Interviewer: The target is the copper chaperone PCu(A)C from Thermus islandicus: MLLTLGALVWAHGNPSDHAHGPSEGALQAEGLWVRYLAGDTAALFGTLFNPGPAPVRILGLRSSVAVKVELHRTRLDPDTGVARMEPVEAYSLAPGARLELRPGGYHIMLMGLKRPLKPGEEVQVEVLLEGGKSLRLSAPVRPAP
The starting antibody Fv, numbered sequentially along each chain, is: VH: QVQLLESGAVLARPGTSVKISCKASGFTLDDYIMHWVKQRPGQGLEWIGGNFIFLLGAMYDPKFQGRVTITADTSTSTVFMELSSLRSEDTAVYYCARQDLTGFDYWGQGTLVTVSS VL: DIQMTQSPSSLSASVGDRVTITCKASQDIYNSLSWYQQKPEKAPKSLIYYGNKLEDGVPSRFSGSGSGTDYTLTISSLQPEDFATYYCLQSLSNTLTFGGGTKVEIK

Co-folded model of the target and the binder:
């Protein structure tokens, strides 16, 4: 069958506290980390992955540590070749797709931090999904460079 | 020693563009957000935009988003601001500033741009 | 966006006076506020960051206070070098906003 290789690629063995929860198989995260940028702003990076057979649509984000949490992207302006940052209101991951959160690409902005973030502290981000579902991500703050 | 050194004063005609620079020394640009601030004669400070150097992109005040471009060249440790379609109300001093924590802790000396009508 | 209303726009004071300057935000800004001093034909100088933290080298007569939407800069005993224009800046979001400024003049 044409799909056998795809099934083998997305197998996961990472045990979570809620391996059988309704939203746990809809979106997964790998290699998450937070960098404190400057000002009252930090960014979350890593990989989001849809291992399931149906599309997953991200509608929003929130966190108790920040006033505003948004998915942003850096894009080249086709006229000038200059990189601009812009918010992304919604993002869909097709079955088996992944979203790389990287400097210069897509990233999750934590804006208006309510307190300084400490290196090694785990930051919780709730991902709001279509259909009223949500997923909680946990990402450690990396030390300052 | 941290220093921000801006390019020299500019005299420009309406409808043209200007690009000014801010050379940073004493720190690595990648670790900071670099801002541009406008001040018209006898007027207050107005935020134009900021370059999130580590994110390789910039954000702008909506009032400027169609006419201003903020870029950086980390190999020369320089931040740029280009303002197009110049008008008389663009006559101002333009400051670059470094953001550390919540404050703009270092500022350039300012660049006077004069748009003669 | 977040609007900042700074008052008064100007004031006259004598050396030794206590001076207060206020900034009001259109929404809670969670101490994401800084204060700047600017003298004529000079770049602004940072005084206070994170609502109430004094920058290195700034005299202790300067202090910041407040929370939520309401923030205050206080100069406890005005000195001759303090005659200047003062600005607040909110940095809660990635679109920053200065207050309108307060010119402190000699009486």
């Amino acid at each position: 069958m044409l799909l056998t290789l795809g099934a083998l690629v997305w197998a996961h063995g990472n045990p979570s506290d809620h391996a059988h929860g309704p939203s746990e198989g809809a979106l997964q995260a790998e290699g998450l980390w937070v960098r404190y940028l400057a000002g009252d702003t930090a960014a979350l990076f890593g990989t989001l992955f849809n291992p399931g057979p149906a599309p997953v649509r991200i509608l929003g984000l929130r966190s108790s540590v920040a006033v505003k949490v948004e998915l942003h992207r850096t894009r080249l302006d086709p006229d000038t070749g200059v990189a601009r940052m812009e918010p992304v209101e919604a993002y869909s991951l097709a079955p088996g797709a992944r979203l790389e959160l990287r400097p210069g690409g897509y990233h999750i902005m934590l804006m208006g931090l309510k307190r300084p973030l400490k290196p090694g502290e785990e930051v919780q981000v709730e991902v709001l999904l279509e259909g009223g579902k949500s997923l909680r991500l946990s990402a450690p703050v990396r030390p300052a460079p | 020693q941290v220093q921000l050194l801006e390019s020299g004063a500019v005299l420009a005609r309406p409808g043209t563009s200007v690009k000014i620079s801010c050379k940073a020394s004493g720190f690595t640009l990648d670790d900071y957000i670099m801002h541009w601030v406008k001040q018209r004669p006898g007027q207050g400070l107005e935020w134009i935009g900021g370059n999130f150097i580590f994110l390789l992109g910039a954000m702008y005040d909506p009032k400027f988003q169609g006419r201003v471009t903020i870029t950086a060249d980390t190999s020369t440790s320089t931040v740029f601001m280009e303002l197009s379609s110049l008008r008389s109300e663009d006559t101002a001093v333009y400051y670059c500033a470094r953001q550390d924590l919540t404050g703009f802790d270092y500022w350039g000396q300012g660049t006077l741009v004069t748009v003669s009508s | 966006d977040i609007q900042m209303t700074q008052s008064p726009s100007s004031l006259s004071a004598s050396v030794g006076d206590r001076v207060t300057i206020t900034c009001k935000a259109s929404q809670d800004i969670y101490n994401s506020l800084s204060w700047y001093q600017q003298k004529p034909e000079k770049a602004p100088k940072s005084l206070i960051y994170y609502g109430n933290k004094l920058e290195d080298g700034v005299p202790s007569r300067f202090s910041g206070s407040g929370s939520g939407t309401d923030y205050t800069l206080t100069i406890s005993s005005l000195q001759p070098e303090d005659f200047a224009t003062y600005y607040c800046l909110q940095s809660l979001s990635n679109t920053l906003t200065f207050g309108g400024g307060t010119k402190v003049e000699i009486k």
Where do they meet?

Designer: Mostly on target strands, including Leu37, Phe45, Met85 and Met109, and at loop residues Gly39, Asp40, Pro103 and Gly104. Every structure and effect here is predicted, with no binding measured.

Interviewer: Gain, loss or no change from VH Met59→Arg with VL Leu92→Tyr?

Designer: A large predicted loss. VH Met59 in CDR-H2 rests on target His72 and Met85, and VL Leu92 in CDR-L3 on target Val67. The mutant has no reliable pose; added charge or bulk may disturb that packing.

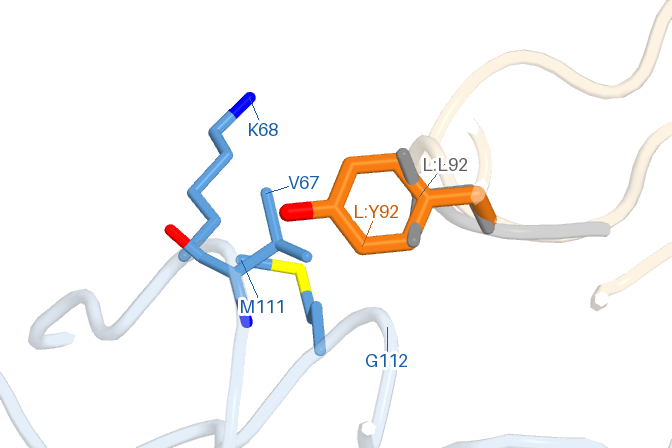
VL Leu92→Tyr near target Val67 and Lys68, overlaid on the earlier pose, with the old side chain gray, the new orange and target residues blue. Each close-up shows one of several predicted models, with close polar atoms joined by dashes; a bond that most other predictions lack is treated as absent in the text.

Interviewer: Do VH Phe54→Leu and VL Ser32→Glu favour or disfavour binding?

Designer: They strongly disfavour predicted binding. VH Phe54 in CDR-H2 nestles among target Trp33, Arg35, Leu37, Phe45 and Pro103, which leucine may fill poorly. VL Ser32 hydrogen-bonds to target Asp40, which could repel glutamate.

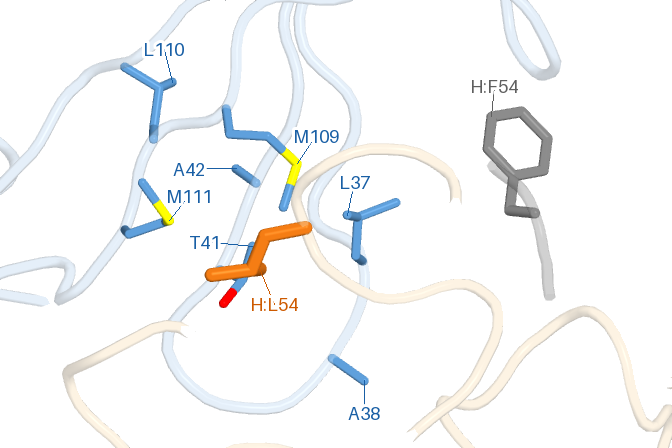
VH Phe54→Leu overlaid on the earlier pose, with target Leu37, Thr41 and Met109.

Interviewer: Is VH Gly57→Asn with VL Leu92→Tyr neutral?

Designer: No, it's predicted to be very detrimental. VH Gly57 only grazes target Thr74, Ala83 and Met85, but its flexibility may help shape CDR-H2. The tyrosine beside target Val67 could equally be responsible.

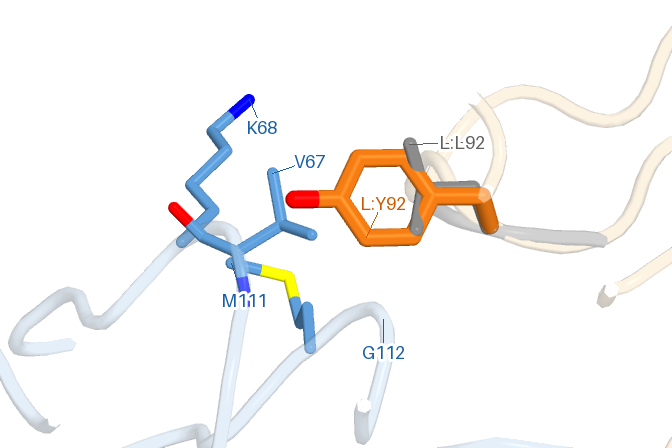
VL Leu92→Tyr overlaid on the earlier pose, with target Val67 and Met111.

Interviewer: Do VH Leu55→Ser and VH Leu101→Thr damage the interface?

Designer: Yes, predicted binding suffers badly. VH Leu55 lies against target Leu37, Phe45, Met85, His107 and Met109, while VH Leu101 in CDR-H3 meets target Tyr36. Smaller, polar side chains probably sacrifice hydrophobic burial.

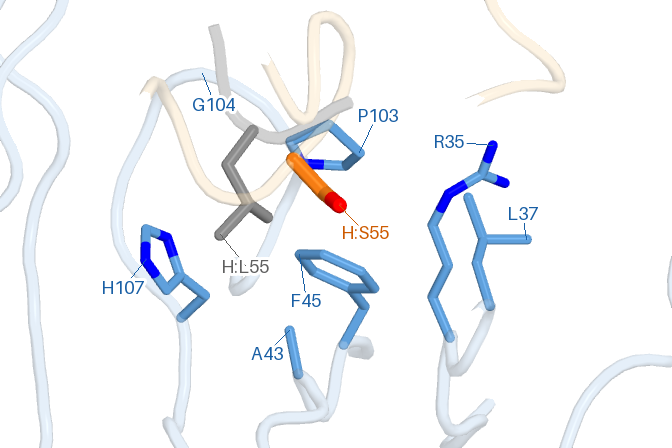
VH Leu55→Ser with target Leu37, Phe45 and His107.

Interviewer: Against the best design so far, is VH Phe52→Leu with VH Ala58→Pro tighter or looser?

Designer: Much looser, by prediction. VH Phe52 covers target Met85 and Met109, and methionines pair well with aromatic rings. VH Ala58 makes a backbone hydrogen bond with target Met85, which proline, lacking an amide hydrogen, might disrupt.

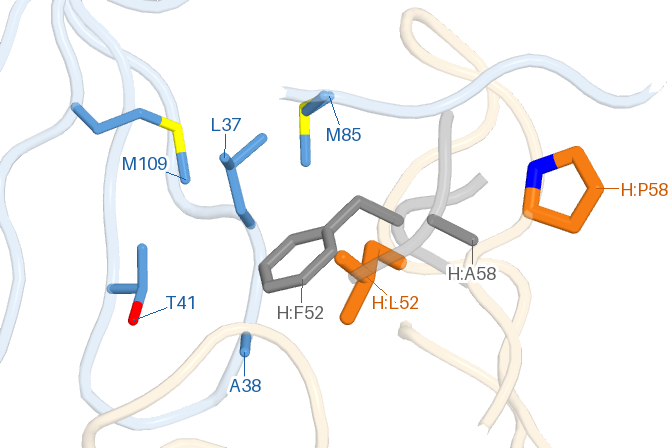
VH Phe52→Leu and VH Ala58→Pro with target Met85 and Met109.

Interviewer: What comes of VH Asp30→Tyr with VH Met59→Gln?

Designer: A large computed loss. VH Asp30 in CDR-H1 just brushes target Arg35, though its charge may help. Glutamine, like arginine earlier, puts a polar group where methionine meets target His72 and Met85.

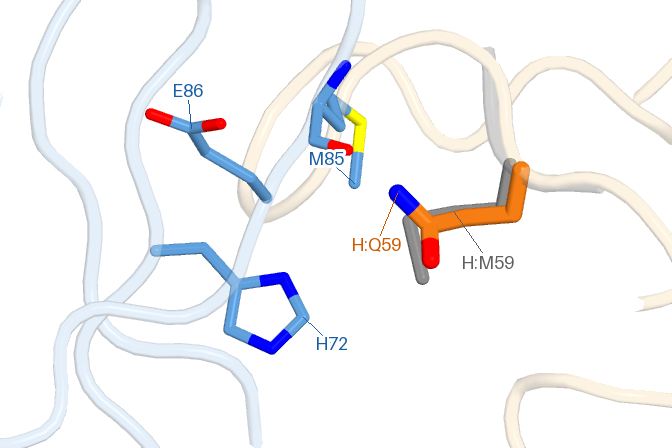
VH Met59→Gln overlaid on the earlier pose, with target His72 and Met85.

Interviewer: Is binding favoured by VL Ser32→Gly with VL Leu92→Gln?

Designer: It's heavily disfavoured in the model. Glycine removes the hydroxyl that bonds to target Asp40, and glutamine is probably a poorer partner for the nonpolar target Val67.

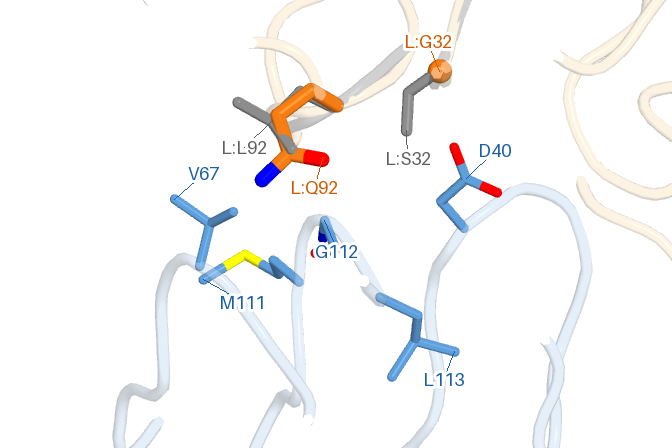
VL Ser32→Gly and VL Leu92→Gln overlaid on the earlier pose, with target Asp40 and Val67.

Interviewer: Are VL Tyr30→Asp and VL Asn31→Asp neutral together?

Designer: No, they're predicted to do serious harm. In CDR-L1, VL Tyr30 leans on target Val67, while VL Asn31 has no lasting contact. Trading the ring for negative charge may cost that packing.

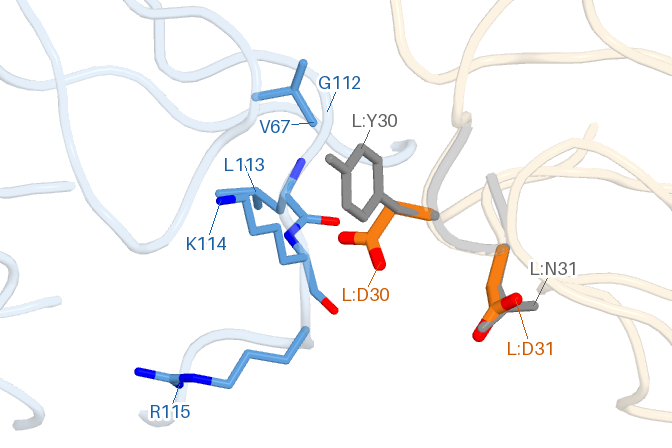
VL Tyr30→Asp and VL Asn31→Asp overlaid on the earlier pose, with target Val67 and Lys114.

Interviewer: Does the interface suffer with VH Asp31→Val and VL Leu92→Phe?

Designer: Yes, severely, the model suggests. Valine cannot keep VH Asp31's salt bridge to target Arg35. Phenylalanine keeps a hydrophobic partner for target Val67, so leucine's shape may matter, but no mutant tests it alone.

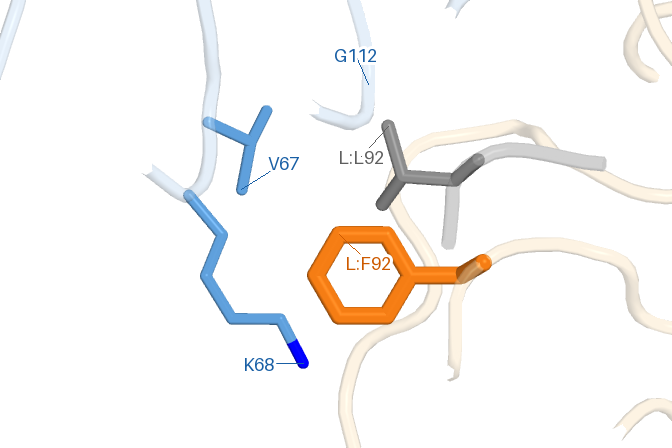
VL Leu92→Phe with target Val67 and Lys68.

Interviewer: Tighter or looser with VH Asp30→Gly and VL Tyr30→Gln?

Designer: Far looser, as modelled. A charge near target Arg35 and the ring on target Val67 both go, and either could matter. Like every mutant so far, it lacks a trustworthy pose, so the starting design stays.

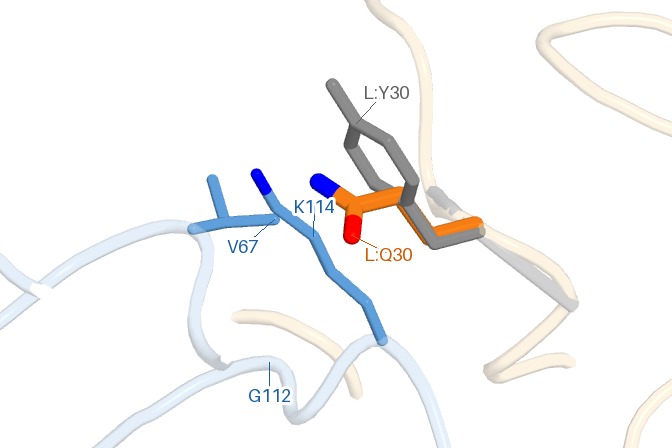
VL Tyr30→Gln overlaid on the earlier pose, with target Val67 and Lys114.

Interviewer: Gain or loss from VH Leu55→Ile with VH Leu56→Arg?

Designer: A predicted gain, and both carry forward. Isoleucine keeps most of the hydrophobic packing and the backbone bond with target Gly104. It adds target Pro103 but loses target Met85 and a hydrogen bond to target Thr74. Arginine only skims target Gly104, where leucine packed, while VH Phe52 picks up target Leu37 and Thr41. These exchanges don't clearly explain the gain.

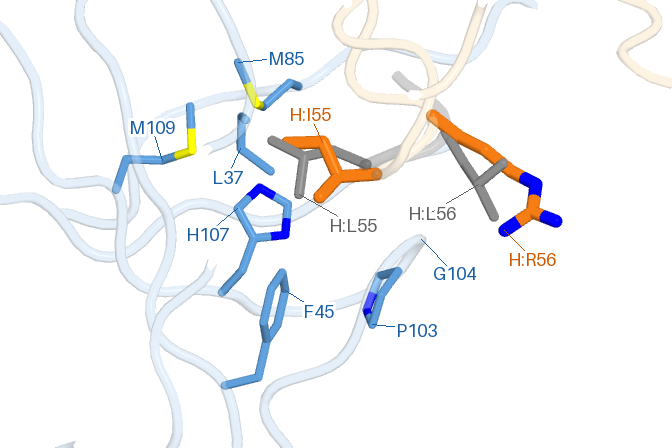
VH Leu55→Ile and VH Leu56→Arg with target Leu37, Phe45, Pro103 and Gly104.

Interviewer: How do VH Phe54→Val and VH Leu101→Thr affect binding?

Designer: They sharply disfavour it, with no dependable pose predicted. VH Leu101 now makes only glancing contact, so I suspect valine is too small to span target Trp33, Leu37 and Phe45.

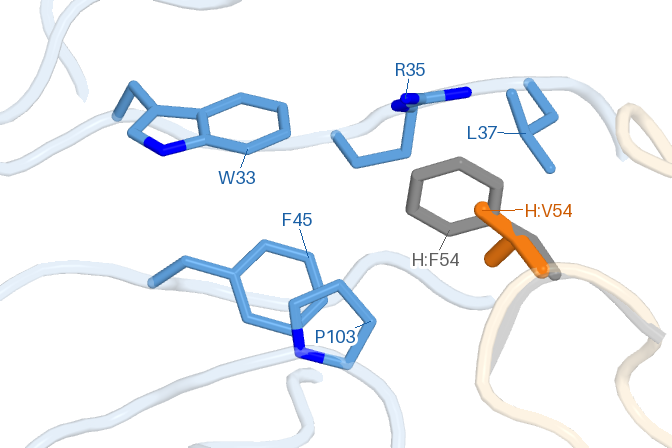
VH Phe54→Val with target Trp33, Leu37 and Phe45.

Interviewer: Is VH Ile55→Leu with VL Asn94→Thr neutral?

Designer: No, it's predicted to be beneficial, and becomes the best design so far. Leucine regains target Met85 and the Thr74 bond, while VH Phe52 gives up its added contacts. In CDR-L3, threonine settles against target Met111, which asparagine hardly reached; its methyl may help. Since VH Arg56 stays, the earlier gain may not have depended on isoleucine.

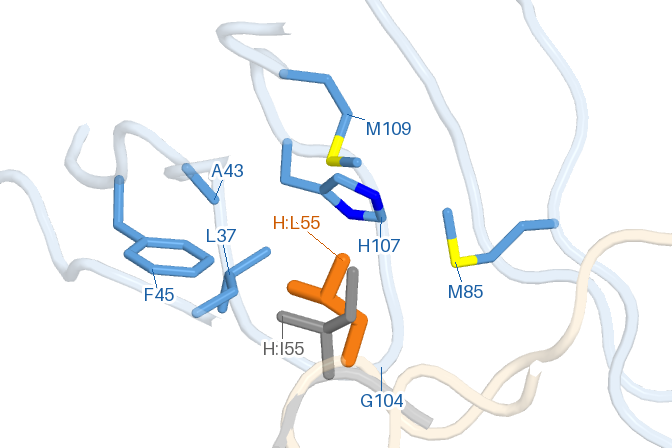
VH Ile55→Leu with target Leu37, Phe45 and Met85.

Interviewer: Do VH Phe52→Ala and VH Phe54→Leu damage the interface?

Designer: Yes, predicted binding suffers greatly, and no convincing pose emerges. Removing both rings probably leaves gaps over target Met85 and Met109 and beside target Trp33 and Phe45.

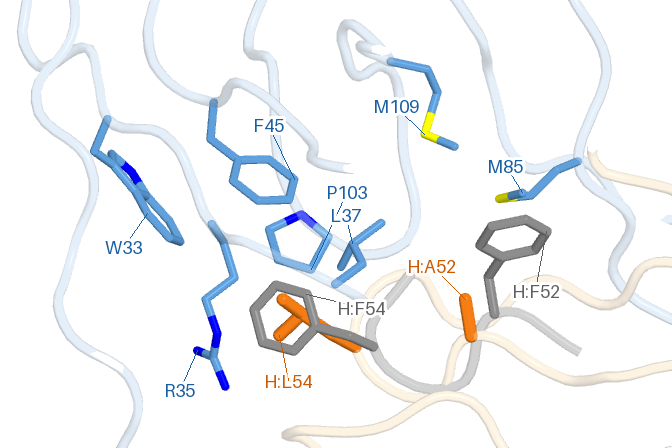
VH Phe52→Ala and VH Phe54→Leu with target Trp33, Phe45, Met85 and Met109.

Interviewer: Tighter or looser with VH Phe52→Tyr, VH Gln99→Tyr and VH Thr102→Ser?

Designer: Tighter, by prediction, so all three stay. VH Tyr52 keeps a ring on target Met85 and Met109. In CDR-H3, VH Tyr99 trades glutamine's contact with target Gly39 for packing against target Ala38 and Asp40, and hydrogen-bonds to the latter. VH Ser102 swaps packing on target Asp40 for a backbone hydrogen bond. CDR-H1 gains backbone bonds with target Arg35 and Leu37, though VL Ser32 loses target Asp40 and VH Leu55 loses target Met109. No single replacement can take the credit.

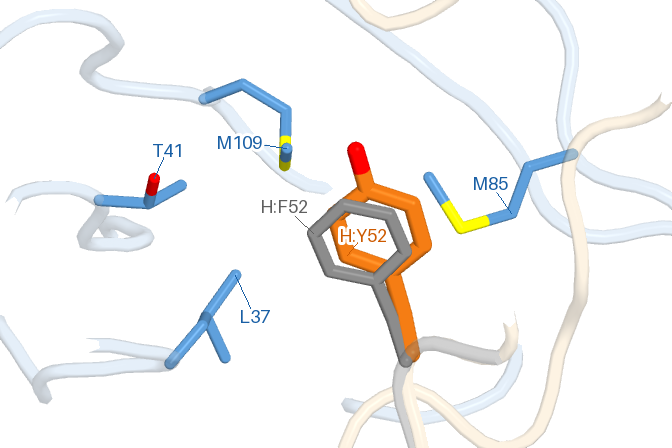
VH Phe52→Tyr with target Leu37, Met85 and Met109.

Interviewer: Which design is best overall?

Designer: That last mutant, predicted to be far better than the start, with a confident interface: VH: QVQLLESGAVLARPGTSVKISCKASGFTLDDYIMHWVKQRPGQGLEWIGGNYIFLRGAMYDPKFQGRVTITADTSTSTVFMELSSLRSEDTAVYYCARYDLSGFDYWGQGTLVTVSS VL: DIQMTQSPSSLSASVGDRVTITCKASQDIYNSLSWYQQKPEKAPKSLIYYGNKLEDGVPSRFSGSGSGTDYTLTISSLQPEDFATYYCLQSLSTTLTFGGGTKVEIK

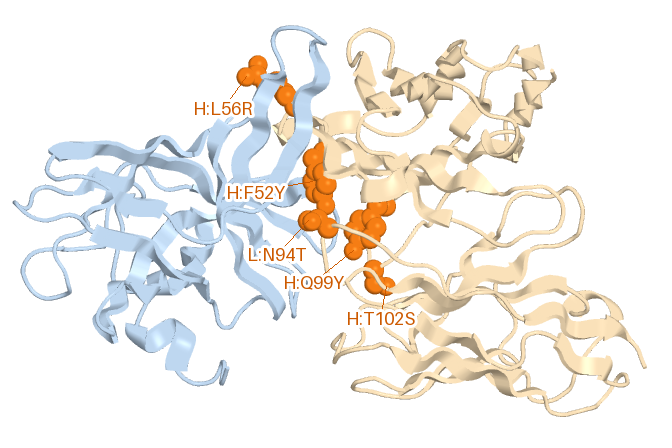
The final complex, target pale blue and binder pale orange, with side chains that differ from the start as orange spheres.

Interviewer: What does this target want from a binder?

Designer: The predictions favour a hydrophobic CDR-H2: an aromatic ring at VH 52 over target Met85 and Met109, with VH Phe54 and VH Leu55 or Ile55 against target Leu37 and Phe45. VH Ala58 and VH Met59 add a backbone bond and packing at target Met85.

Around that core, they favour VH Asp31 opposite target Arg35, CDR-H3 hydrogen bonds to target Asp40 through VH Tyr99 and VH Ser102, and VL Tyr30 and VL Leu92 on target Val67. VH Arg56 and VL Thr94 also accompany gains.

They argue against shrinking the core side chains, proline at VH 58, polar replacements on the hydrophobic contacts, aromatics at VL 92 and an acid facing target Asp40. Every mutant combines replacements, so each single-position preference remains an inference.